# Reading the interface between a minibinder and a NUDIX hydrolase

The surface this binder covers, on a NUDIX hydrolase from Rossellomorea, consists of a strand, a neighbouring helical stretch and the loops around them. It mixes hydrophobic side chains with histidines, tyrosines and acidic groups.

Target sequence: MKRYNLIVIFNEAMDRVLLCRRRKDPYQGLSNFIGGKIEEGESGQAAAYREMEEESGLTGEDVSLFHLMDLTYHLSGFDLEVYAGRCMRDVDVHGEENELYWSPLDVDFTDQTHYAGEGSLGHILAHAALYKSLFFQETMEVK

Starting binder sequence: MEKLKEVLEYILVKGWELVKVIEVKELSDEEVEYKAEFIASDEDGKVVGDTPQIARIYKKLLN

Co-folded model of the target and the binder:
């Protein structure tokens, strides 16, 4: 089974998510989360931080990642490990191959004319939304 | 099982449907793994996406 990851990064205000617009096939012209292949002998956590830095320049000093979910695509023959986190402050991002941008959250992520993954971005973001309040609670002392 | 199903149904997005929760397995005091069948369908009801899926969820979300 091929192992890939996706890195879901929210801005500090939690009202935007980091996407990349694909410049090459597959999904040329469509937006997706950043991520890539998990290398042999690499832990999922290490791969998540490596791909985040490689694709956006963000590091663990900018974003603390946690393991959100795993998805197995039996028909396509791969596993996705999804990590998520919130930026501790707004920072500029820059991708080498793909255009990076901060997408608002109030769009239809199931629109397959704009977003890769056949609706999975919306599915993943719906799961991440369950953790949004936990992100705020974990970064603040909550009573 | 029923609390997980309620959470999963609550978070469904347009064109996705939870068919069934197949299995729930405790991984730790804080995390469960669920195996569930989701399908993605178009406006005519035709399946267009990969199914089923295996995913994890934190127990906090089930309380």

Every structure here is predicted, and every verdict on binding is computed from those structures rather than measured.

The binder has 63 residues, and all residues named below with higher numbers belong to the target. At the start, the binder's third strand lies along target H67 to H74, while binder I11, V13, W16, Y34 and F38 face the helical stretch around target H123 and H127. Each design is made from, and compared with, the best one so far, called the incumbent.

## The helical face and the strand beside it

Q: Should I expect I11Y with A55N to boost binding?

A: No, expect a decline. In the incumbent, I11 on the binder's helix rests against target A126, H127 and L130, and A55 on the third strand meets target M69. The edited binder cannot be placed with confidence, so its contacts are unknown. Either larger, more polar side chain might fit poorly.

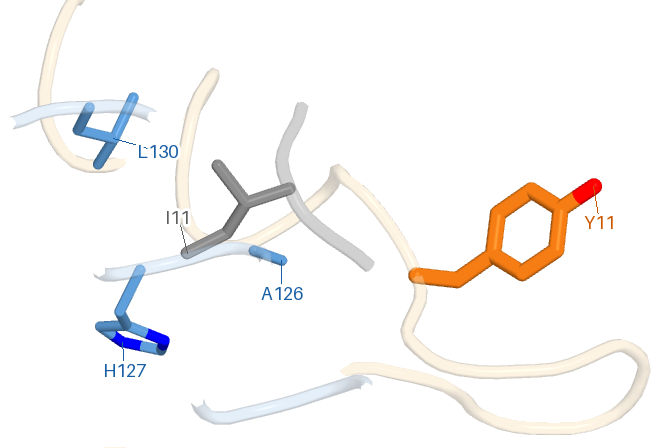
I11Y overlaid on the earlier pose, with the old side chain gray, the new one orange and target A126, H127 and L130 blue. Throughout, dashed lines are the polar contacts of just the one model drawn; only those that persist from model to model count as bonds in the text.

Q: Is the design with T51I and P52T a stronger binder than the incumbent?

A: Yes, it is predicted to be far stronger, and both edits carry forward. On the third strand, T51 has no lasting target contact, whereas I51 lies against target L71 and Y73. P52 only leans on target H74, while T52 also hydrogen-bonds to it and pairs backbone to backbone with target T72. Elsewhere, binder D50 gains a backbone bond with target H74, and binder K14 a salt bridge with target D108.

Proline lacks a backbone NH, so replacing it plausibly lets the strands pair while isoleucine buries hydrophobic surface. The share owed to each edit is unknown.

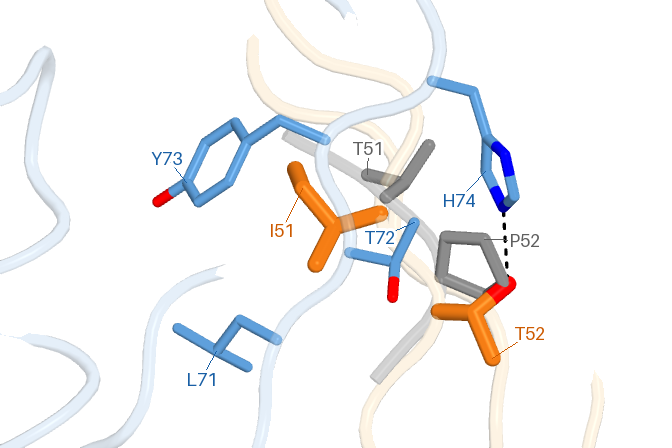
T51I and P52T beside target L71, T72, Y73 and H74, with the old binder overlaid on the new pose.

Q: Does W16S favour or disfavour binding to the target?

A: It disfavours binding in the prediction. W16, on the binder's first strand, covers target G119, S120 and H123 and hydrogen-bonds to the backbone of E118. Serine keeps no stable contact, and the K14 salt bridge also disappears. The broad indole ring probably spans a surface that serine cannot reach.

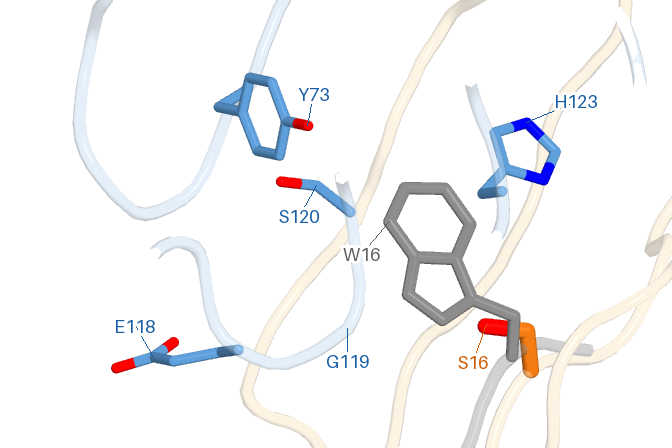
W16S beside target E118, G119, S120 and H123.

Q: Should I expect Y58E to boost binding?

A: Yes, a boost is predicted, and Y58E joins the incumbent. Near the end of the third strand, tyrosine touches target Y131 and L134, while glutamate retains only L134. A charged group may suit this peripheral position better than a ring, but the contacts do not explain the gain.

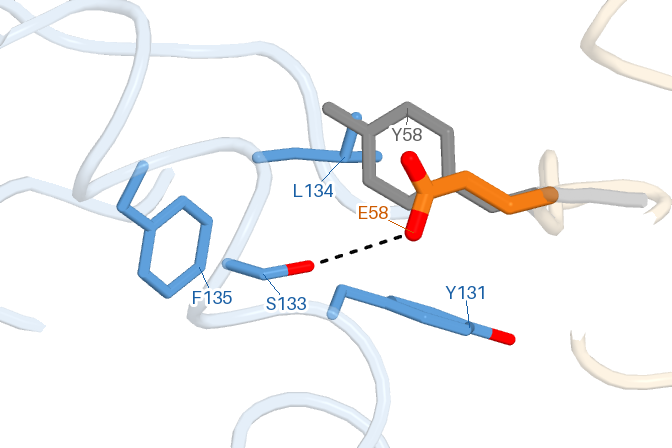
Y58E beside target Y131, S133, L134 and F135.

## The binder's first and third strands

Q: Is the design with W16H and A55V a stronger binder than the incumbent?

A: No, it is modelled as weaker. Histidine still reaches target G119 and H123, but gives up tryptophan's contact with S120 and its bond to the E118 backbone. Valine meets target M69 as alanine does. The smaller ring is a plausible cause, though valine may contribute.

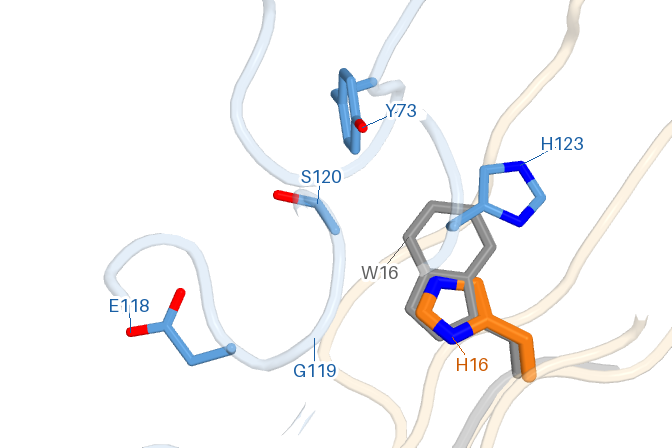
W16H beside target E118, G119, S120 and H123.

Q: Do T52A and A55L together favour or disfavour binding?

A: They strongly disfavour predicted binding. Alanine preserves the backbone pairing with target T72 but loses threonine's hydrogen bond and packing with H74. Leucine extends beyond target M69 to L68 and H127. Those extra contacts do not rescue the design, which may suffer from the missing hydroxyl, from crowding by leucine, or both.

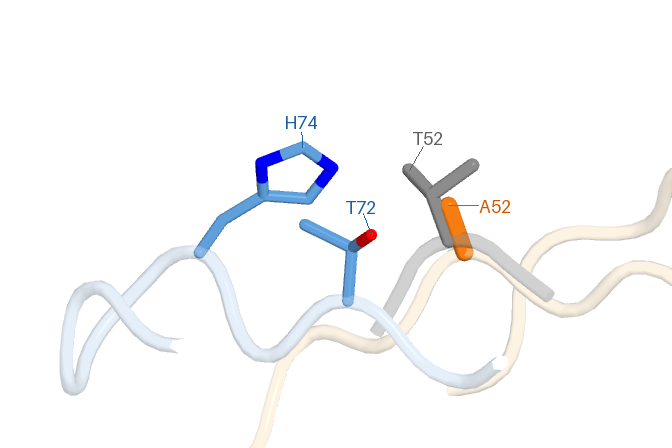
T52A beside target T72 and H74.

Q: Should I expect V48I with I51S to boost binding?

A: No, expect a large decline. On the third strand, V48 rests on target E118, whereas I48 only grazes L75. Serine at 51 keeps target Y73 but lets go of L71, and binder K14 loses its hold on target D108 and T110. Reduced hydrophobic cover of the target strand may matter, but neither edit is tested alone.

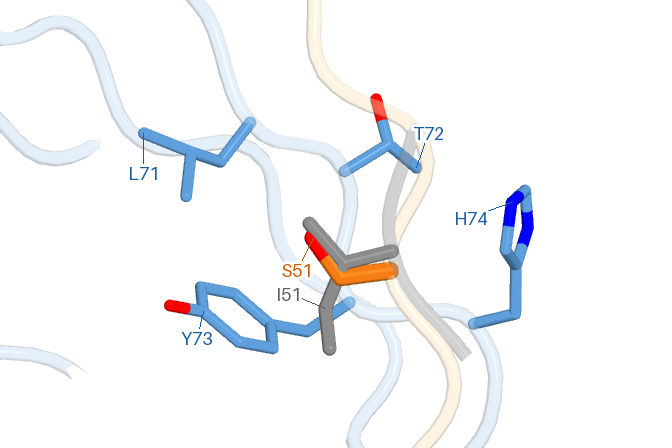
I51S beside target L71, T72, Y73 and H74.

Q: Is the Q53E design a stronger binder than the incumbent?

A: No, it is predicted to be weaker. Q53, midway along the third strand, lies against target M69 and L71 and hydrogen-bonds to H123. Glutamate keeps these contacts and adds packing against H123, although binder R56 loses a bond to the backbone of target H67. Since the shapes are so similar, the likely cost is partly burying a negative charge beside hydrophobic residues.

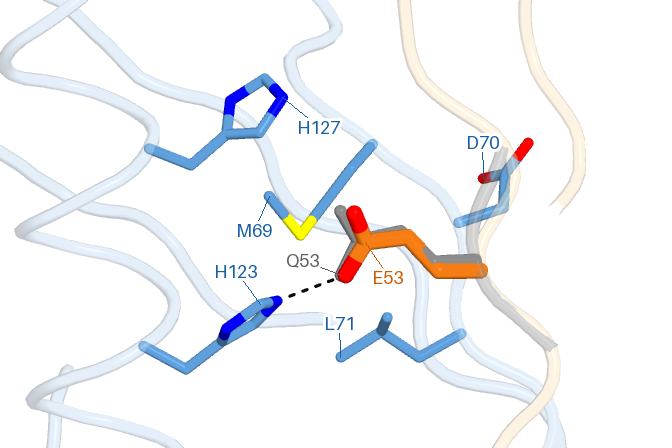
Q53E beside target M69, D70, L71, H123 and H127.

## Around the loop after the binder's helix

Q: Do V13P and E58R together favour or disfavour binding?

A: They are computed to disfavour it heavily. V13, in the binder's loop, touches target T110, G122 and H123. Proline touches G119 and H123, and the neighbouring K14 salt bridge is lost. Arginine at 58 trades target L134 for Y131 and a hydrogen bond to S133. Proline may distort the loop, but its effect cannot be separated from the charge reversal.

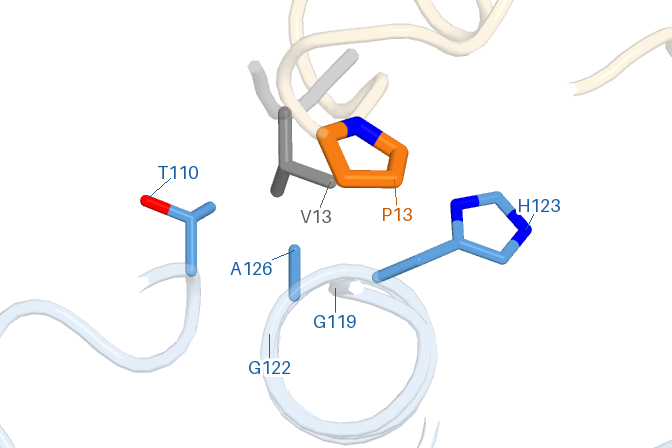
V13P beside target T110, G119, G122 and H123.

Q: Should I expect K14F to boost binding?

A: No, a decline is predicted. From the same loop, lysine forms a salt bridge with target D108 and lies against T110. Phenylalanine merely brushes T110 and has no charge to offer the aspartate. This isolated edit suggests that the charge pair is useful.

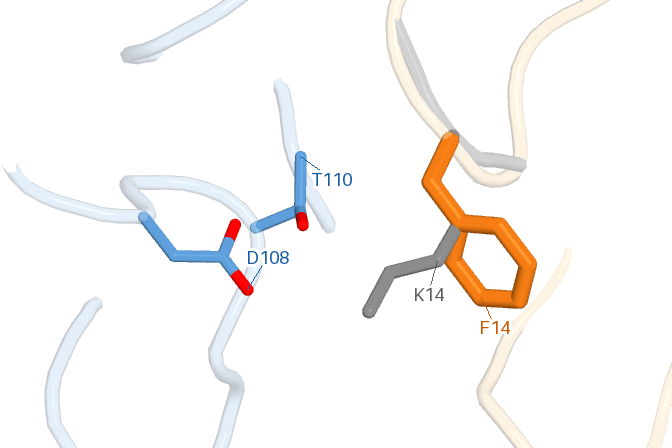
K14F beside target D108 and T110.

Q: Is the design with V13Q and I51F a stronger binder than the incumbent?

A: No, it is expected to be far weaker. Glutamine keeps target G122 and H123 but loses T110, while phenylalanine keeps target Y73 but loses L71. Binder W16 also drops its bond to the target E118 backbone. Both edits replace compact, branched side chains with larger ones, so poor fit at either site is plausible.

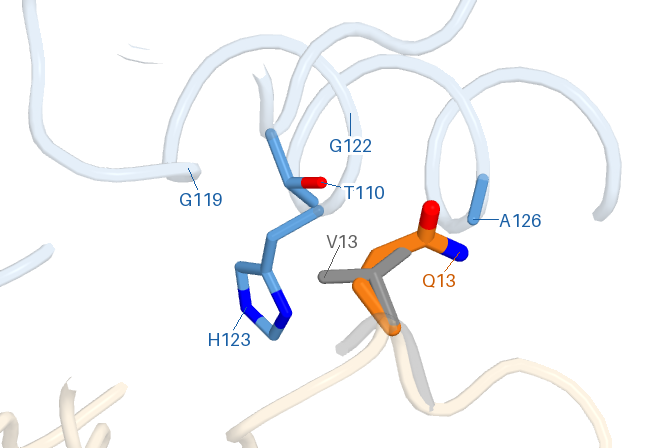
V13Q beside target T110, G122 and H123.

Q: Does W16Q favour or disfavour binding to the target?

A: It strongly disfavours modelled binding. Glutamine touches and hydrogen-bonds to target H123, but abandons tryptophan's contacts with E118, G119 and S120. Taken with the serine and histidine designs, this suggests that a polar contact cannot replace a large, flat ring that also bonds to the target backbone.

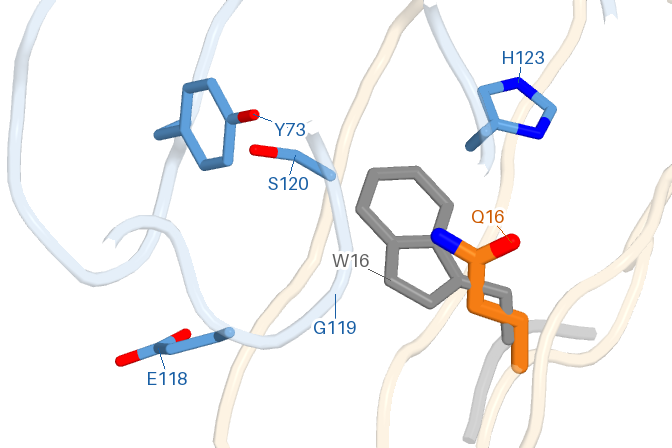
W16Q beside target E118, G119, S120 and H123.

## The binder's sheet and the rim of the interface

Q: Should I expect Y34Q with T52N to boost binding?

A: No, expect a steep decline. In the incumbent, Y34 on the second strand lightly touches target H127, and T52 bonds to target T72 and H74. No reliable placement emerges for the edited binder, so contacts cannot tell us whether losing the ring or the branched threonine matters more.

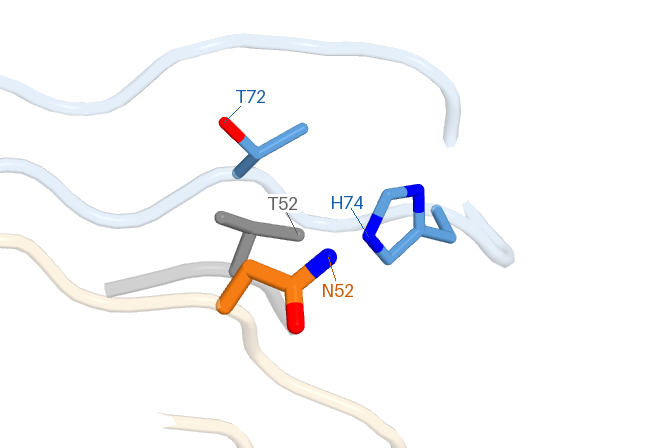
T52N beside target T72 and H74.

Q: Is the design with E31Y and L61M a stronger binder than the incumbent?

A: No, it is predicted to be about equivalent, and neither edit is kept. E31 on the second strand skims target L134, and tyrosine likewise only skims S133 and L134. In the binder's tail, leucine and methionine both just reach target L130. Such marginal contacts probably leave little to gain or lose in these swaps.

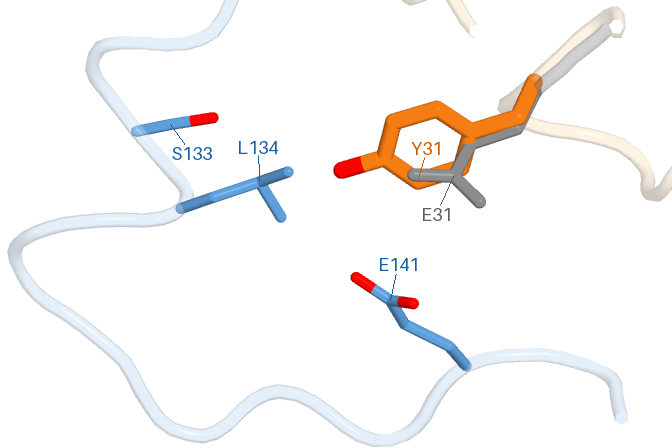
E31Y beside target S133, L134 and E141.

Q: Do G49I and A55S together favour or disfavour binding?

A: They favour predicted binding, and both enter the incumbent. G49 on the third strand hardly reaches target L75, whereas isoleucine settles against Y73 and E118. Serine at 55 loosens alanine's contact with target M69, only brushing it and L68. Elsewhere, binder E31 gains a hydrogen bond to target Y131, while I51 and T52 lose their packing against target L71 and H74, respectively. Filling the space beside glycine is a plausible source of the gain, but neither edit is isolated.

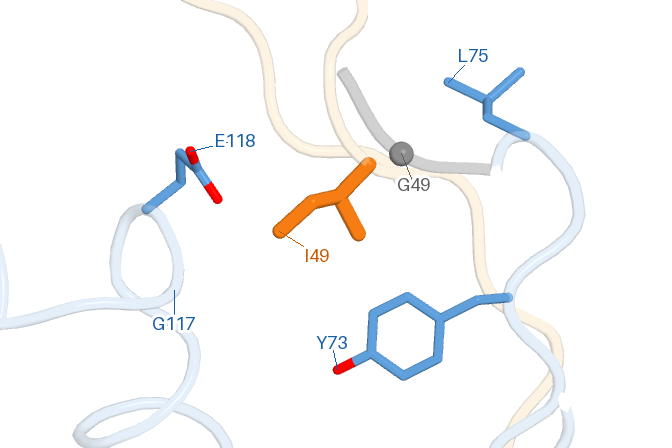
G49I beside target Y73, L75, G117 and E118.

Q: Should I expect T52I with Q53A to boost binding?

A: No, a large decline is predicted. Isoleucine keeps the backbone pairing with target T72 and touches H74, but cannot supply threonine's side-chain hydrogen bond. In this incumbent, Q53 lies against target L71 and bonds to both H123 and H127, whereas alanine scarcely reaches M69, D70 and L71. The combined loss of bonds to the histidines is a likely explanation.

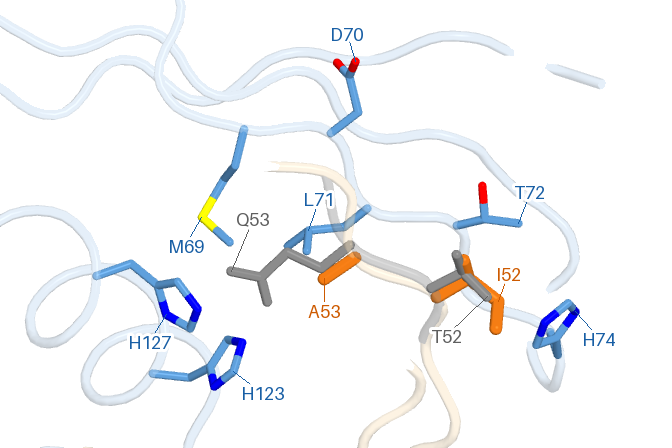
T52I and Q53A beside target L71, T72, H74, H123 and H127.

Q: Is the E30D design a stronger binder than the incumbent?

A: No, it is computed to be roughly equivalent, so E30 stays. This binder loop residue rests on target L134, and the shorter aspartate keeps the charge while nearly losing the contact. That contact appears to contribute little.

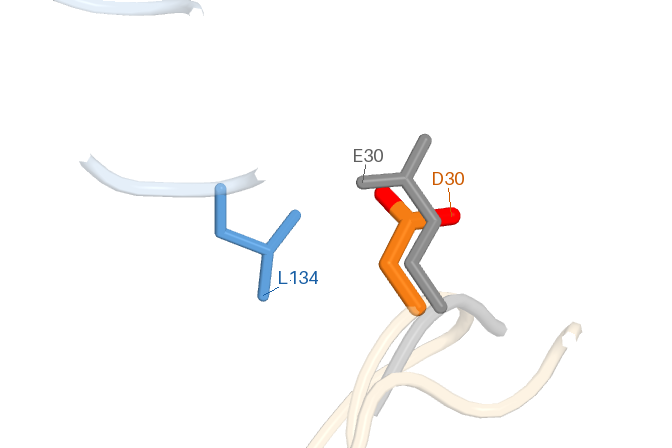
E30D beside target L134.

Q: Does Y34S favour or disfavour binding to the target?

A: It is predicted to disfavour binding. Y34 now both lies against target H127 and hydrogen-bonds to it, while serine makes no persistent contact. Binder E31 also loses target Y131, and Q53 no longer packs against target H123. Tyrosine's length probably carries its hydroxyl to the histidine, and its ring may support nearby side chains.

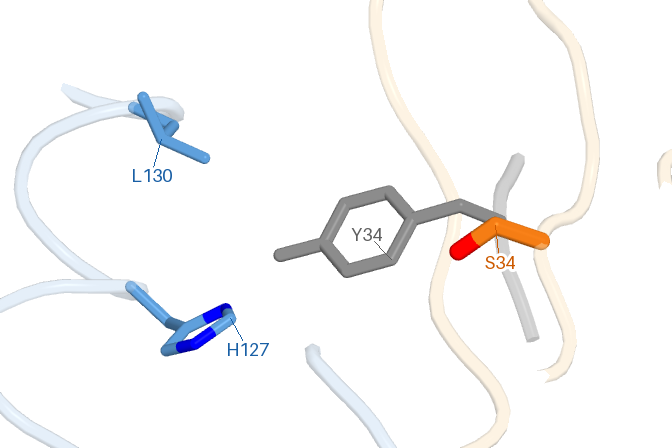
Y34S beside target H127 and L130.

Q: Should I expect I54A with L61Y to boost binding?

A: No, expect a decline. On the third strand, alanine retains isoleucine's backbone bond with target D70. Tyrosine keeps leucine's contact with target L130 and adds a bond to the A129 backbone. However, binder Y34 and Q53 both lose packing against target H127, and Q53 against H123 too. The edited residues' own contacts do not explain the decline, so the effect may be indirect.

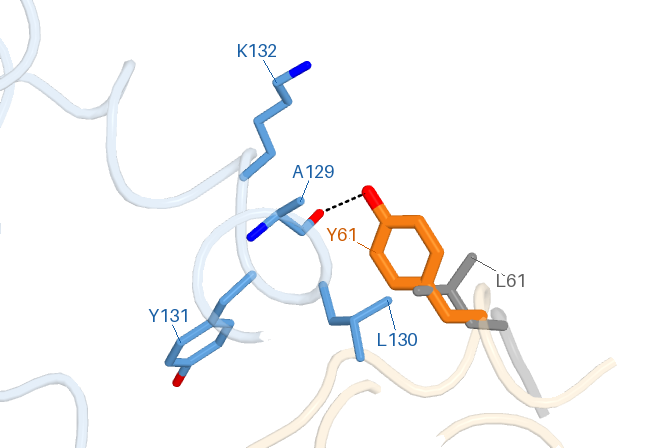
L61Y beside target A129, L130, Y131 and K132.

## The whole interface

The best design carries G49I, T51I, P52T, A55S and Y58E. It is predicted to bind far better than the start, and its interface is modelled with confidence.

Final binder sequence: MEKLKEVLEYILVKGWELVKVIEVKELSDEEVEYKAEFIASDEDGKVVIDITQISRIEKKLLN

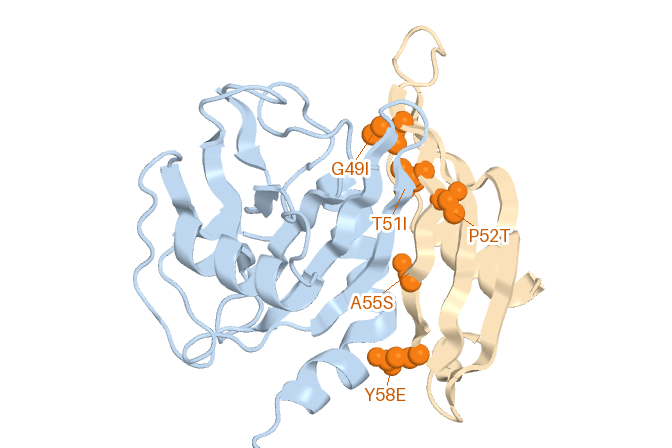
The final complex, with the target pale blue, the binder pale orange and side chains that differ from the start as orange spheres.

The predictions favour a binder strand that pairs with the target's, using the backbone at binder positions 50, 52 and 54 to meet target H74, T72 and D70. Along it, they favour branched hydrophobic residues at 49 and 51 against target Y73, threonine at 52 for target H74, and neutral glutamine at 53 for target H123 and H127. Position 55 is small in every incumbent. Apart from position 53, these side-chain preferences rest on paired edits.

Across the helical face and nearby loops, single edits support tryptophan at 16 over target E118 to H123, lysine at 14 opposite target D108, and tyrosine at 34 against target H127. Paired edits are consistent with keeping compact hydrophobic residues at 11 and 13. At the rim, glutamate is preferred to tyrosine at 58, while E30D, and E31Y with L61M, make little difference.

The predictions argue against shrinking the rings at 16 or 34, putting a negative charge at 53, or trading the positive charge at 14 for a hydrophobic ring. More tentatively, they also disfavour proline at 13 or 52 and added bulk at 55.